The target was a lipocalin-like protein from Larkinella, possibly a single domain of it.

Target sequence: MKKVLLFLFVLIAFAACKKDNNDPQPDEKPVATPAEKVAGTYKLSSFHFIEGANEVELPTLPLVEGGKTVASGTAKMTKKSDGKVGLDLSLFIEGEGNVSLLEDQVIEVREVGSNFGLYVDGQRIGDADGGFIIFNISEKDPDTGEELKLAFNAKK

Starting minibinder sequence: NDDEDESFVPIRVRFGGQEYEEEAEEDDDEDDEERRRRRLVRKLLVEFLNRNKETFNKIFDRIKSQ

Co-folded model of the target and the binder:
Amino acid sequence: MKKVLLFLFVLIAFAACKKDNNDPQPDEKPVATPAEKVAGTYKLSSFHFIEGANEVELPTLPLVEGGKTVASGTAKMTKKSDGKVGLDLSLFIEGEGNVSLLEDQVIEVREVGSNFGLYVDGQRIGDADGGFIIFNISEKDPDTGEELKLAFNAKK
Amino acid sequence: NDDEDESFVPIRVRFGGQEYEEEAEEDDDEDDEERRRRRLVRKLLVEFLNRNKETFNKIFDRIKSQ
């Protein structure tokens, strides 16, 4: 029926793109930066930590028993600059309380196709789309062979 | 359900050369000993995470130093 609607959306998007050299910085409608699009509070759906022979695995979160949350996790991404966020990572264990694992860890956010890559010092350590995070740092000590892993998935 | 081979464990902790698992809760076959073990696993998990806070921060330091 309404094939004209598709045509209309294309025209609006092009007309809204400002591309002049007047440079009216103060009231320019900013395009949301990568950090702004990734920022927010995410609920963990999984958590995995390895340090050598030590391991914690929570394959499915939140863990709920009888309508009560027994274990859950939170990843909070706070904008620090246009391309950087601070990561706060915590777990909640009923009866024990909250455990803060990371506080304000800086992560670089860069566009990759229609999504975002997460980087630390130029290394890709995850992916995001603004509603979902895949985070996976996995290292092996080159001298001792000791495994070090921190991984989680999270969703708003 | 045919997914029992996936070794579903809601919480697994390996610490000090021992493995601690919280099993999926069953209806009323769980006795007081199993309920106590589940609480112990959760307590060990939190103690392990708290002791390893420096390690969590070191993960990022190791990447940054490369």

All structures and effects on binding described here were computed, and however reasonable they look, none was measured.

The first candidate combined two replacements in the binder's helix, phenylalanine 60 to glycine and isoleucine 63 to leucine, and was predicted to weaken binding. In the starting design, Phe60 lay against a largely hydrophobic patch formed by the target's Leu102, Gln105, Ile107, Val120, Phe135 and Ile137, while the binder's Ile63 touched the target's Val120, Gln123, Ile137 and Glu139. The candidate could not be placed reliably, so its contacts were unknown. Losing the aromatic ring was a likely cause, though the two replacements could not be judged separately. The starting design remained the incumbent, the best so far.

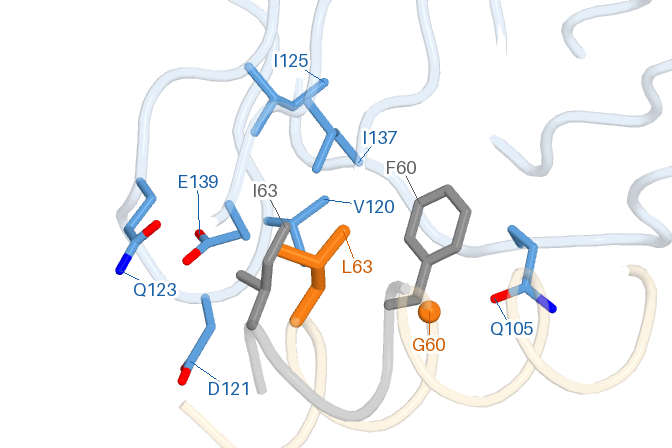
Phenylalanine 60 to glycine and isoleucine 63 to leucine, overlaid on the earlier pose near the target's Val120, Gln123 and Ile137, with old side chains gray, new ones orange and target residues blue. Here and below, any dashes link polar atoms that lie close in one sampled model; a bond that most other predictions lack is treated as absent in the text.

Changing the binder's glutamate 25 to glutamine and threonine 55 to valine left the score about level. Glu25, in a loop, had been close to the like charge of the target's Glu65. Thr55, in the helix, had touched the target's Phe49 and hydrogen bonded to its Glu51. Glutamine removed a negative charge and valine removed a hydroxyl, so a gain may have offset a loss, but there was no dependable pose to check this against. Neither replacement was kept.

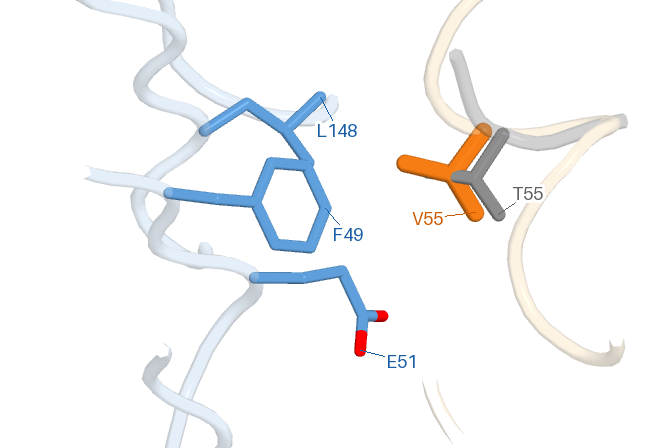
Threonine 55 to valine, with the target's Phe49, Glu51 and Leu148.

Replacing arginine 14 with tryptophan in the binder's first strand gave a candidate that was inferior by the score. Arg14 had paired with the target's Glu55 through a backbone hydrogen bond, and its side chain had rested on that glutamate and formed a salt bridge with it. The candidate's placement was uncertain, but a bulky neutral ring could not have supplied the salt bridge, which plausibly accounted for the loss. Arg14 stayed.

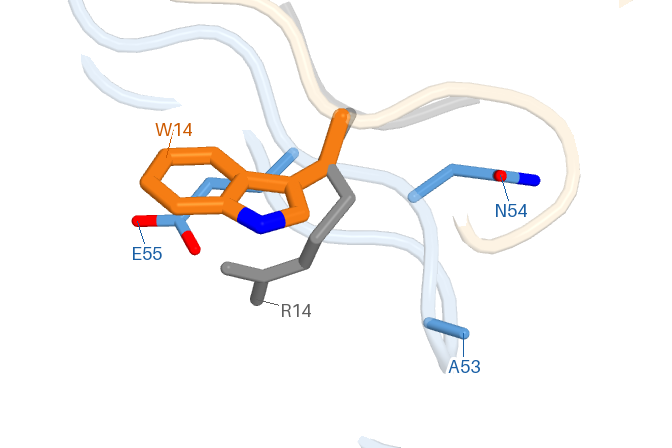
Arginine 14 to tryptophan, beside the target's Ala53, Asn54 and Glu55.

Threonine 55 to serine together with arginine 62 to leucine, both in the binder's helix, was predicted to strengthen binding. Ser55 kept the hydrogen bond to the target's Glu51 while giving up threonine's packing on Phe49 and Glu51. Where Arg62 had touched the target's Leu148, Leu62 met Asp141. Nearby, the binder's Phe56 gained contact with the target's Leu102, and the binder's Ile59 with the target's Glu139 and Lys149. This suggested that the helix had settled more closely, although neither replacement could be credited alone. The candidate became the incumbent.

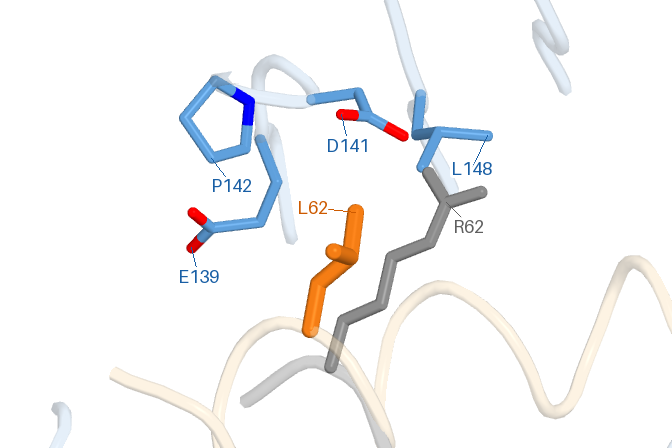
Arginine 62 to leucine, with the target's Glu139, Asp141, Pro142 and Leu148.

The next candidate carried phenylalanine 60 to glycine on its own, and it was far inferior by the score. In the incumbent, the binder's Phe60 packed against the target's Leu102, Gln105, Val120, Phe135, Ile137 and Leu150. With glycine, no reliable pose emerged. Glycine has no side chain to cover such a patch and also tends to destabilize helices, so both effects may have contributed. Phe60 was retained as an apparent anchor of the interface.

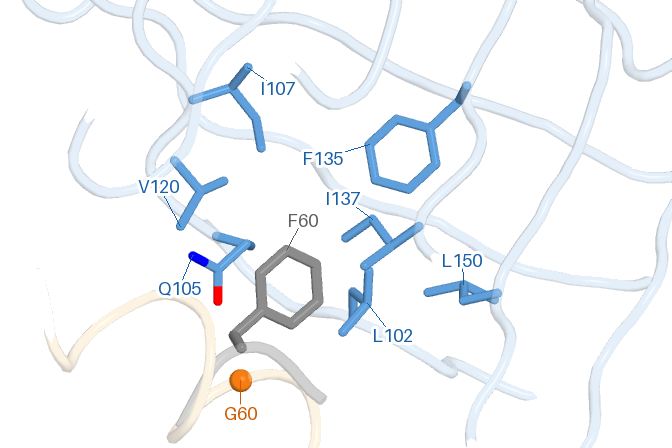
Phenylalanine 60 to glycine, overlaid on the earlier pose among the target's Leu102, Val120, Phe135, Ile137 and Leu150.

Binding was predicted to weaken when leucine 49 in the binder's helix was changed to phenylalanine. Leu49 had touched the target's Val99 and Leu101, whereas the ring reached Phe47, Val56, Leu91 and Leu101. Some contacts appeared elsewhere, but the binder's Pro10 came away from the target's Leu63, and the binder's Arg12 lost its salt bridge to the target's Glu57. The larger side chain may have been accommodated at the expense of the binder's strand. The incumbent kept its leucine.

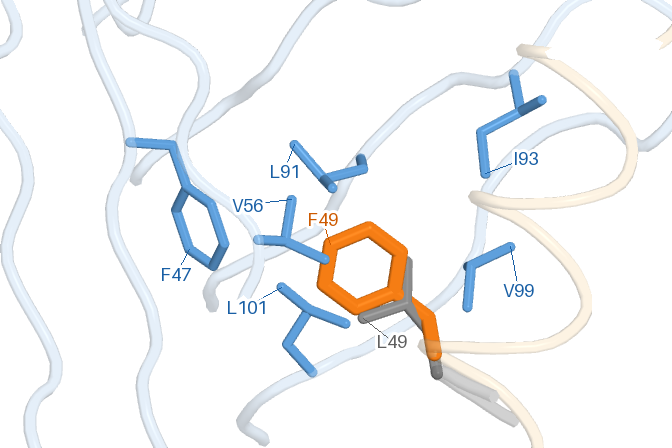
Leucine 49 to phenylalanine, with the target's Phe47, Val56, Leu91, Val99 and Leu101.

A candidate with valine 46 to asparagine and serine 55 to tryptophan, both in the binder's helix, was inferior by the score. Val46 had packed against the target's Ile93, Glu96 and Val99, while Asn46 engaged only Glu96, to which it hydrogen bonded. Trp55 spread over the target's Phe49, Glu51 and Leu148 but lacked serine's hydrogen bond to Glu51. A polar group beside hydrophobic residues, the added bulk or the missing hydrogen bond could each have been responsible. Both replacements were dropped.

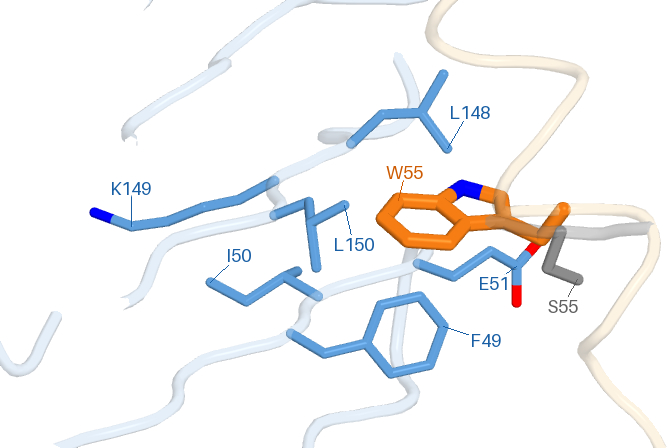
Serine 55 to tryptophan, near the target's Phe49, Glu51 and Leu148.

Pairing isoleucine 59 to methionine with glutamine 66 to asparagine was predicted to weaken binding. The binder's Ile59 had sat against the target's Ile137, Glu139, Leu148 and Lys149. Met59 left Glu139 and extended to Phe49 and Leu150. At the same time, the binder's Phe56 lost the target's Leu102, and the binder's Phe60 lost the target's Leu150. At the binder's tip, Gln66 had only grazed the target's Glu139, and Asn66 made no lasting contact. Methionine may have displaced its aromatic neighbours, but its effect was not isolated. The incumbent stood.

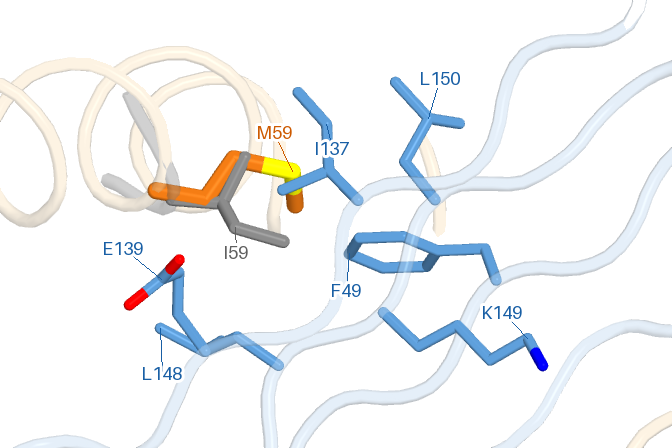
Isoleucine 59 to methionine, with the target's Phe49, Ile137, Glu139, Leu148 and Leu150.

Proline 10 to valine, in the binder's first strand, produced a candidate superior by the score. Both residues packed against the target's Leu63, so the contacts did not explain the gain. Proline restricts the backbone and lacks an amide hydrogen, and removing it may have let the strand adopt a more favorable shape. Val10 was carried into the new incumbent.

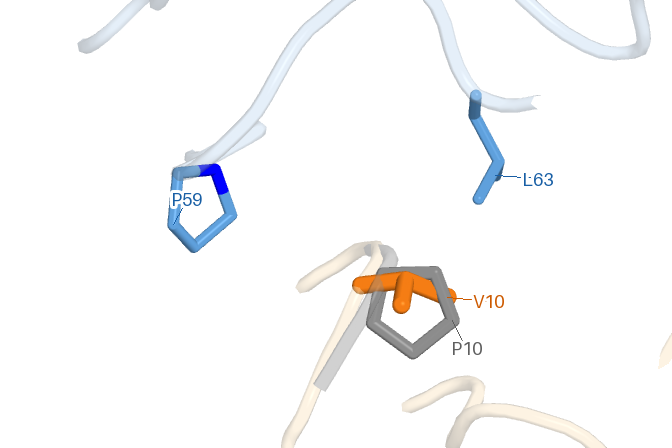
Proline 10 to valine, beside the target's Pro59 and Leu63.

With leucine 45 changed to glutamate in the binder's helix, predicted binding weakened. Leu45 had nestled against the target's Val56, Leu58 and Ile93. Glu45 lost this packing and brought a negative charge close to the target's Glu96. The binder's Ile11 also lost the target's Leu63, and the salt bridge to the target's Glu65 passed from the binder's Arg42 to its Arg36. A carboxylate seemed poorly suited to a hydrophobic site with an acidic rim, and the replacement was discarded.

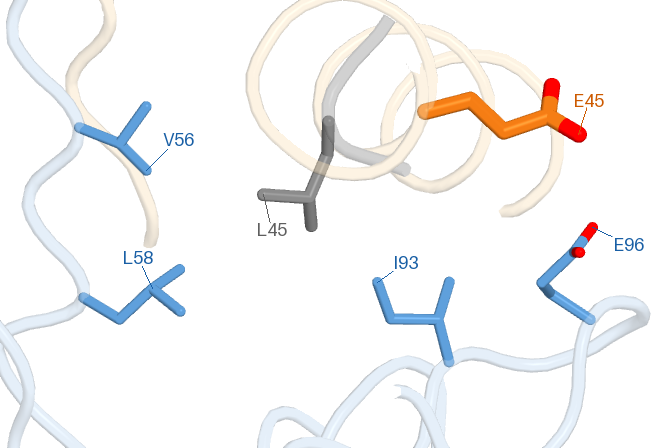
Leucine 45 to glutamate, with the target's Val56, Leu58, Ile93 and Glu96.

Phenylalanine 56 to tyrosine made little difference to the score. In the binder's helix, Phe56 had contacted the target's Phe47, Phe49, Leu101 and Leu150, and Tyr56 kept only Phe49 and Leu101. An aromatic ring against those residues was apparently sufficient, with the added hydroxyl bringing no evident benefit. The incumbent was unchanged.

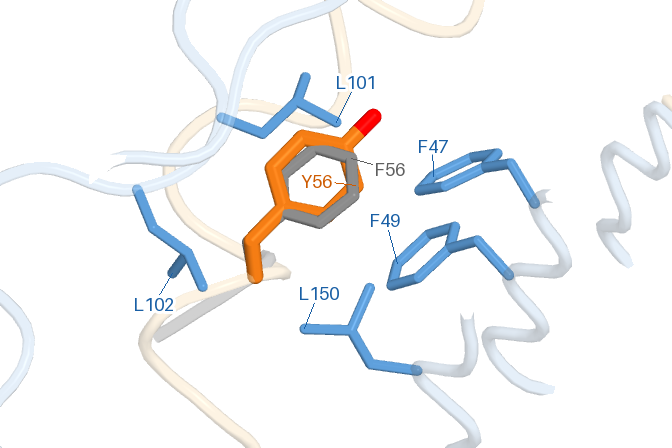
Phenylalanine 56 to tyrosine, among the target's Phe47, Phe49, Leu101 and Leu150.

Exchanging arginine 12 for leucine in the binder's first strand was predicted to strengthen binding. Arg12 had made both a backbone hydrogen bond and a salt bridge with the target's Glu57. Leu12 preserved the backbone bond and packed against the glutamate instead, while the binder's Phe56 lost contact with the target's Phe47. Salt bridges exposed to water often contribute little, and covering the carbon portion of Glu57 may have been worth more. This candidate took over as the incumbent.

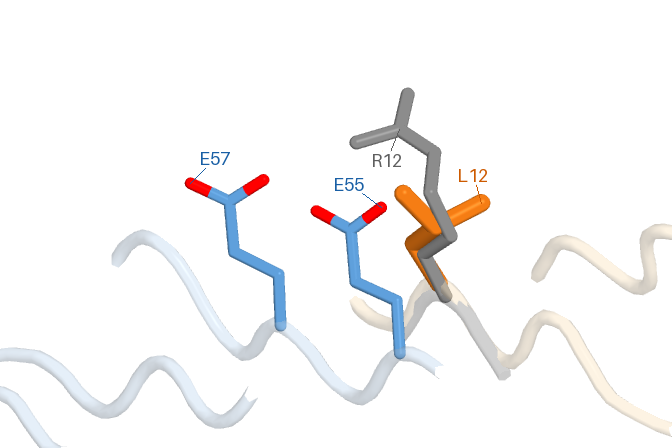
Arginine 12 to leucine, with the target's Glu55 and Glu57.

A further replacement at that binder position, leucine 12 to valine, was inferior by the score. The backbone hydrogen bond to the target's Glu57 survived, but the side-chain packing on it disappeared, and renewed contact between the binder's Phe56 and the target's Phe47 did not compensate. Although valine generally suits strands, it was probably too short to reach across the glutamate. Leu12 remained.

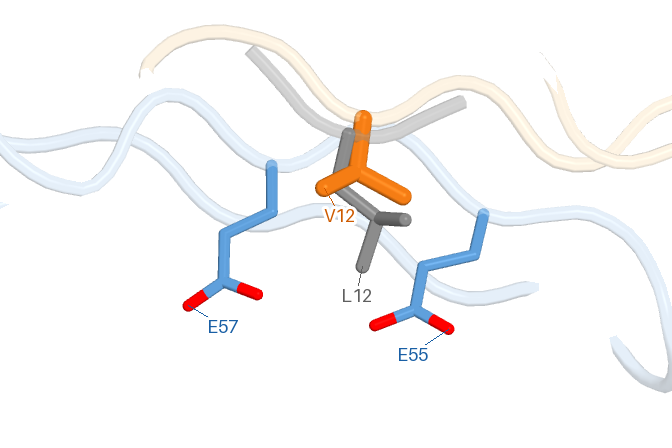
Leucine 12 to valine, with the target's Glu55 and Glu57.

Isoleucine 59 to tyrosine, in the binder's helix, was predicted to weaken binding greatly. Compared with Ile59, the tyrosine gave up the target's Glu139, added Phe49 and Leu150, and hydrogen bonded to the target's backbone at Ile50 and Lys149. However, the binder's Lys58 lost its salt bridge to the target's Glu146 and its packing on Leu148. The binder's Phe60 again lost the target's Leu150, as it had in the methionine candidate. The ring probably crowded the site and cost its neighbours more than it gained, so Ile59 stayed.

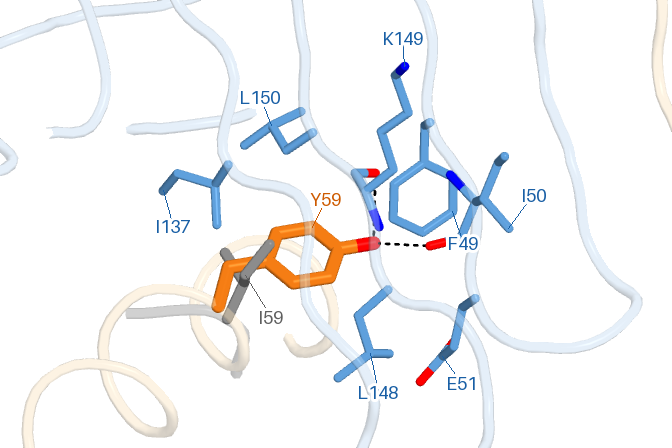
Isoleucine 59 to tyrosine, with the target's Phe49, Ile50, Ile137, Lys149 and Leu150.

The score was essentially unmoved when the binder's valine 10 became asparagine. Asn10 packed against the target's Leu63 as valine had, and the other contact changes were far away, toward the end of the binder's helix. That a polar residue served about as well suggested the earlier gain had come from removing proline rather than from valine's hydrophobicity. The incumbent kept Val10.

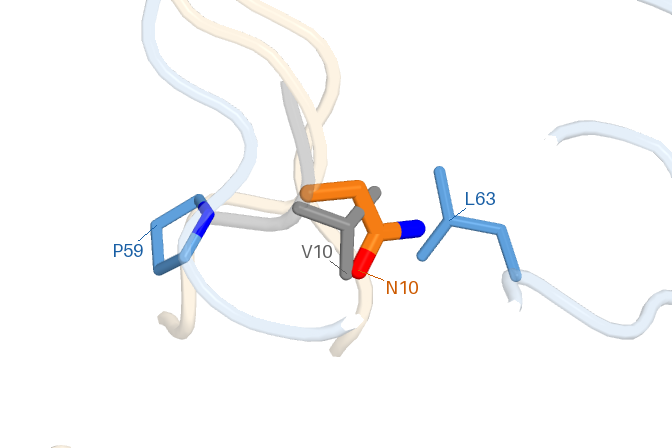
Valine 10 to asparagine, beside the target's Pro59 and Leu63.

Glutamate 22 to methionine, combined with valine 46 to alanine, was superior by the score. In the binder's second strand, Glu22 had been near the like charge of the target's Glu65, and Met22 packed against the target's Leu63 instead. In the helix, Ala46 kept contact with the target's Glu96 but gave up Ile93 and Val99. The binder's Arg42 gained a salt bridge to the target's Glu94, while the binder's Phe56 lost the target's Leu150. Trading repulsion for packing was a plausible benefit, as was alanine's preference for helices, but their shares were unresolved. Both replacements were kept.

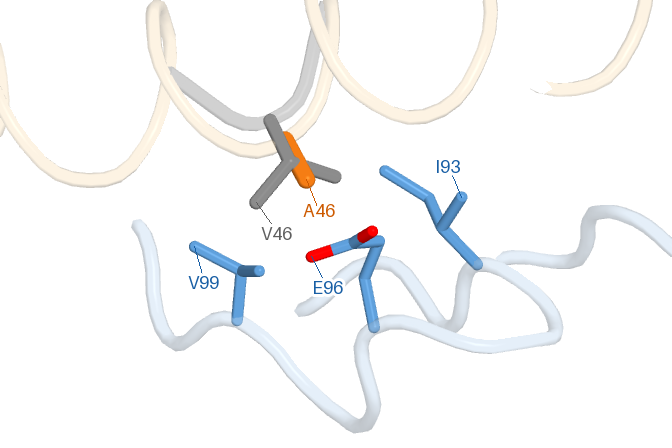
Valine 46 to alanine, with the target's Ile93, Glu96 and Val99.

That candidate was the best overall. It differed from the start at Val10, Leu12, Met22, Ala46, Ser55 and Leu62, was far superior to it by the score, and had a confidently modelled interface.

Final sequence: NDDEDESFVVILVRFGGQEYEMEAEEDDDEDDEERRRRRLVRKLLAEFLNRNKESFNKIFDLIKSQ

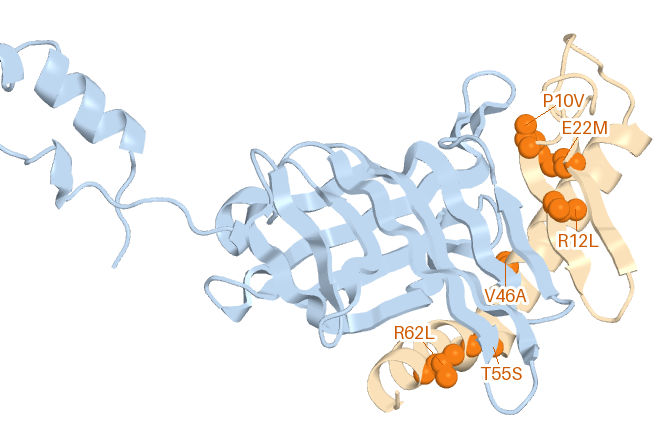
The whole final complex, with the target pale blue, the binder pale orange and side chains that differ from the start shown as orange spheres.

Against this target, the predictions favored a helix with well-fitted hydrophobic side chains. The binder's Phe60 belonged on the patch around the target's Leu102, Phe135 and Ile137, with compact Ile59 beside it. Leucine suited binder position 45, against the target's Val56, Leu58 and Ile93, and position 49, against the target's Leu101. Either phenylalanine or tyrosine served at binder position 56.

The predictions also favored a binder strand paired with the target's Glu55 and Glu57, with arginine at position 14 for the salt bridge, leucine at 12 for packing, and valine or asparagine in place of proline at 10. The binder's Met22 with Ala46, and Ser55 with Leu62, were supported only as pairs. They disfavored glycine at binder position 60, acid at 45, tryptophan at 14, a short side chain at 12, and aromatic rings at 49 or 59, where wider local contact came with losses elsewhere in the interface.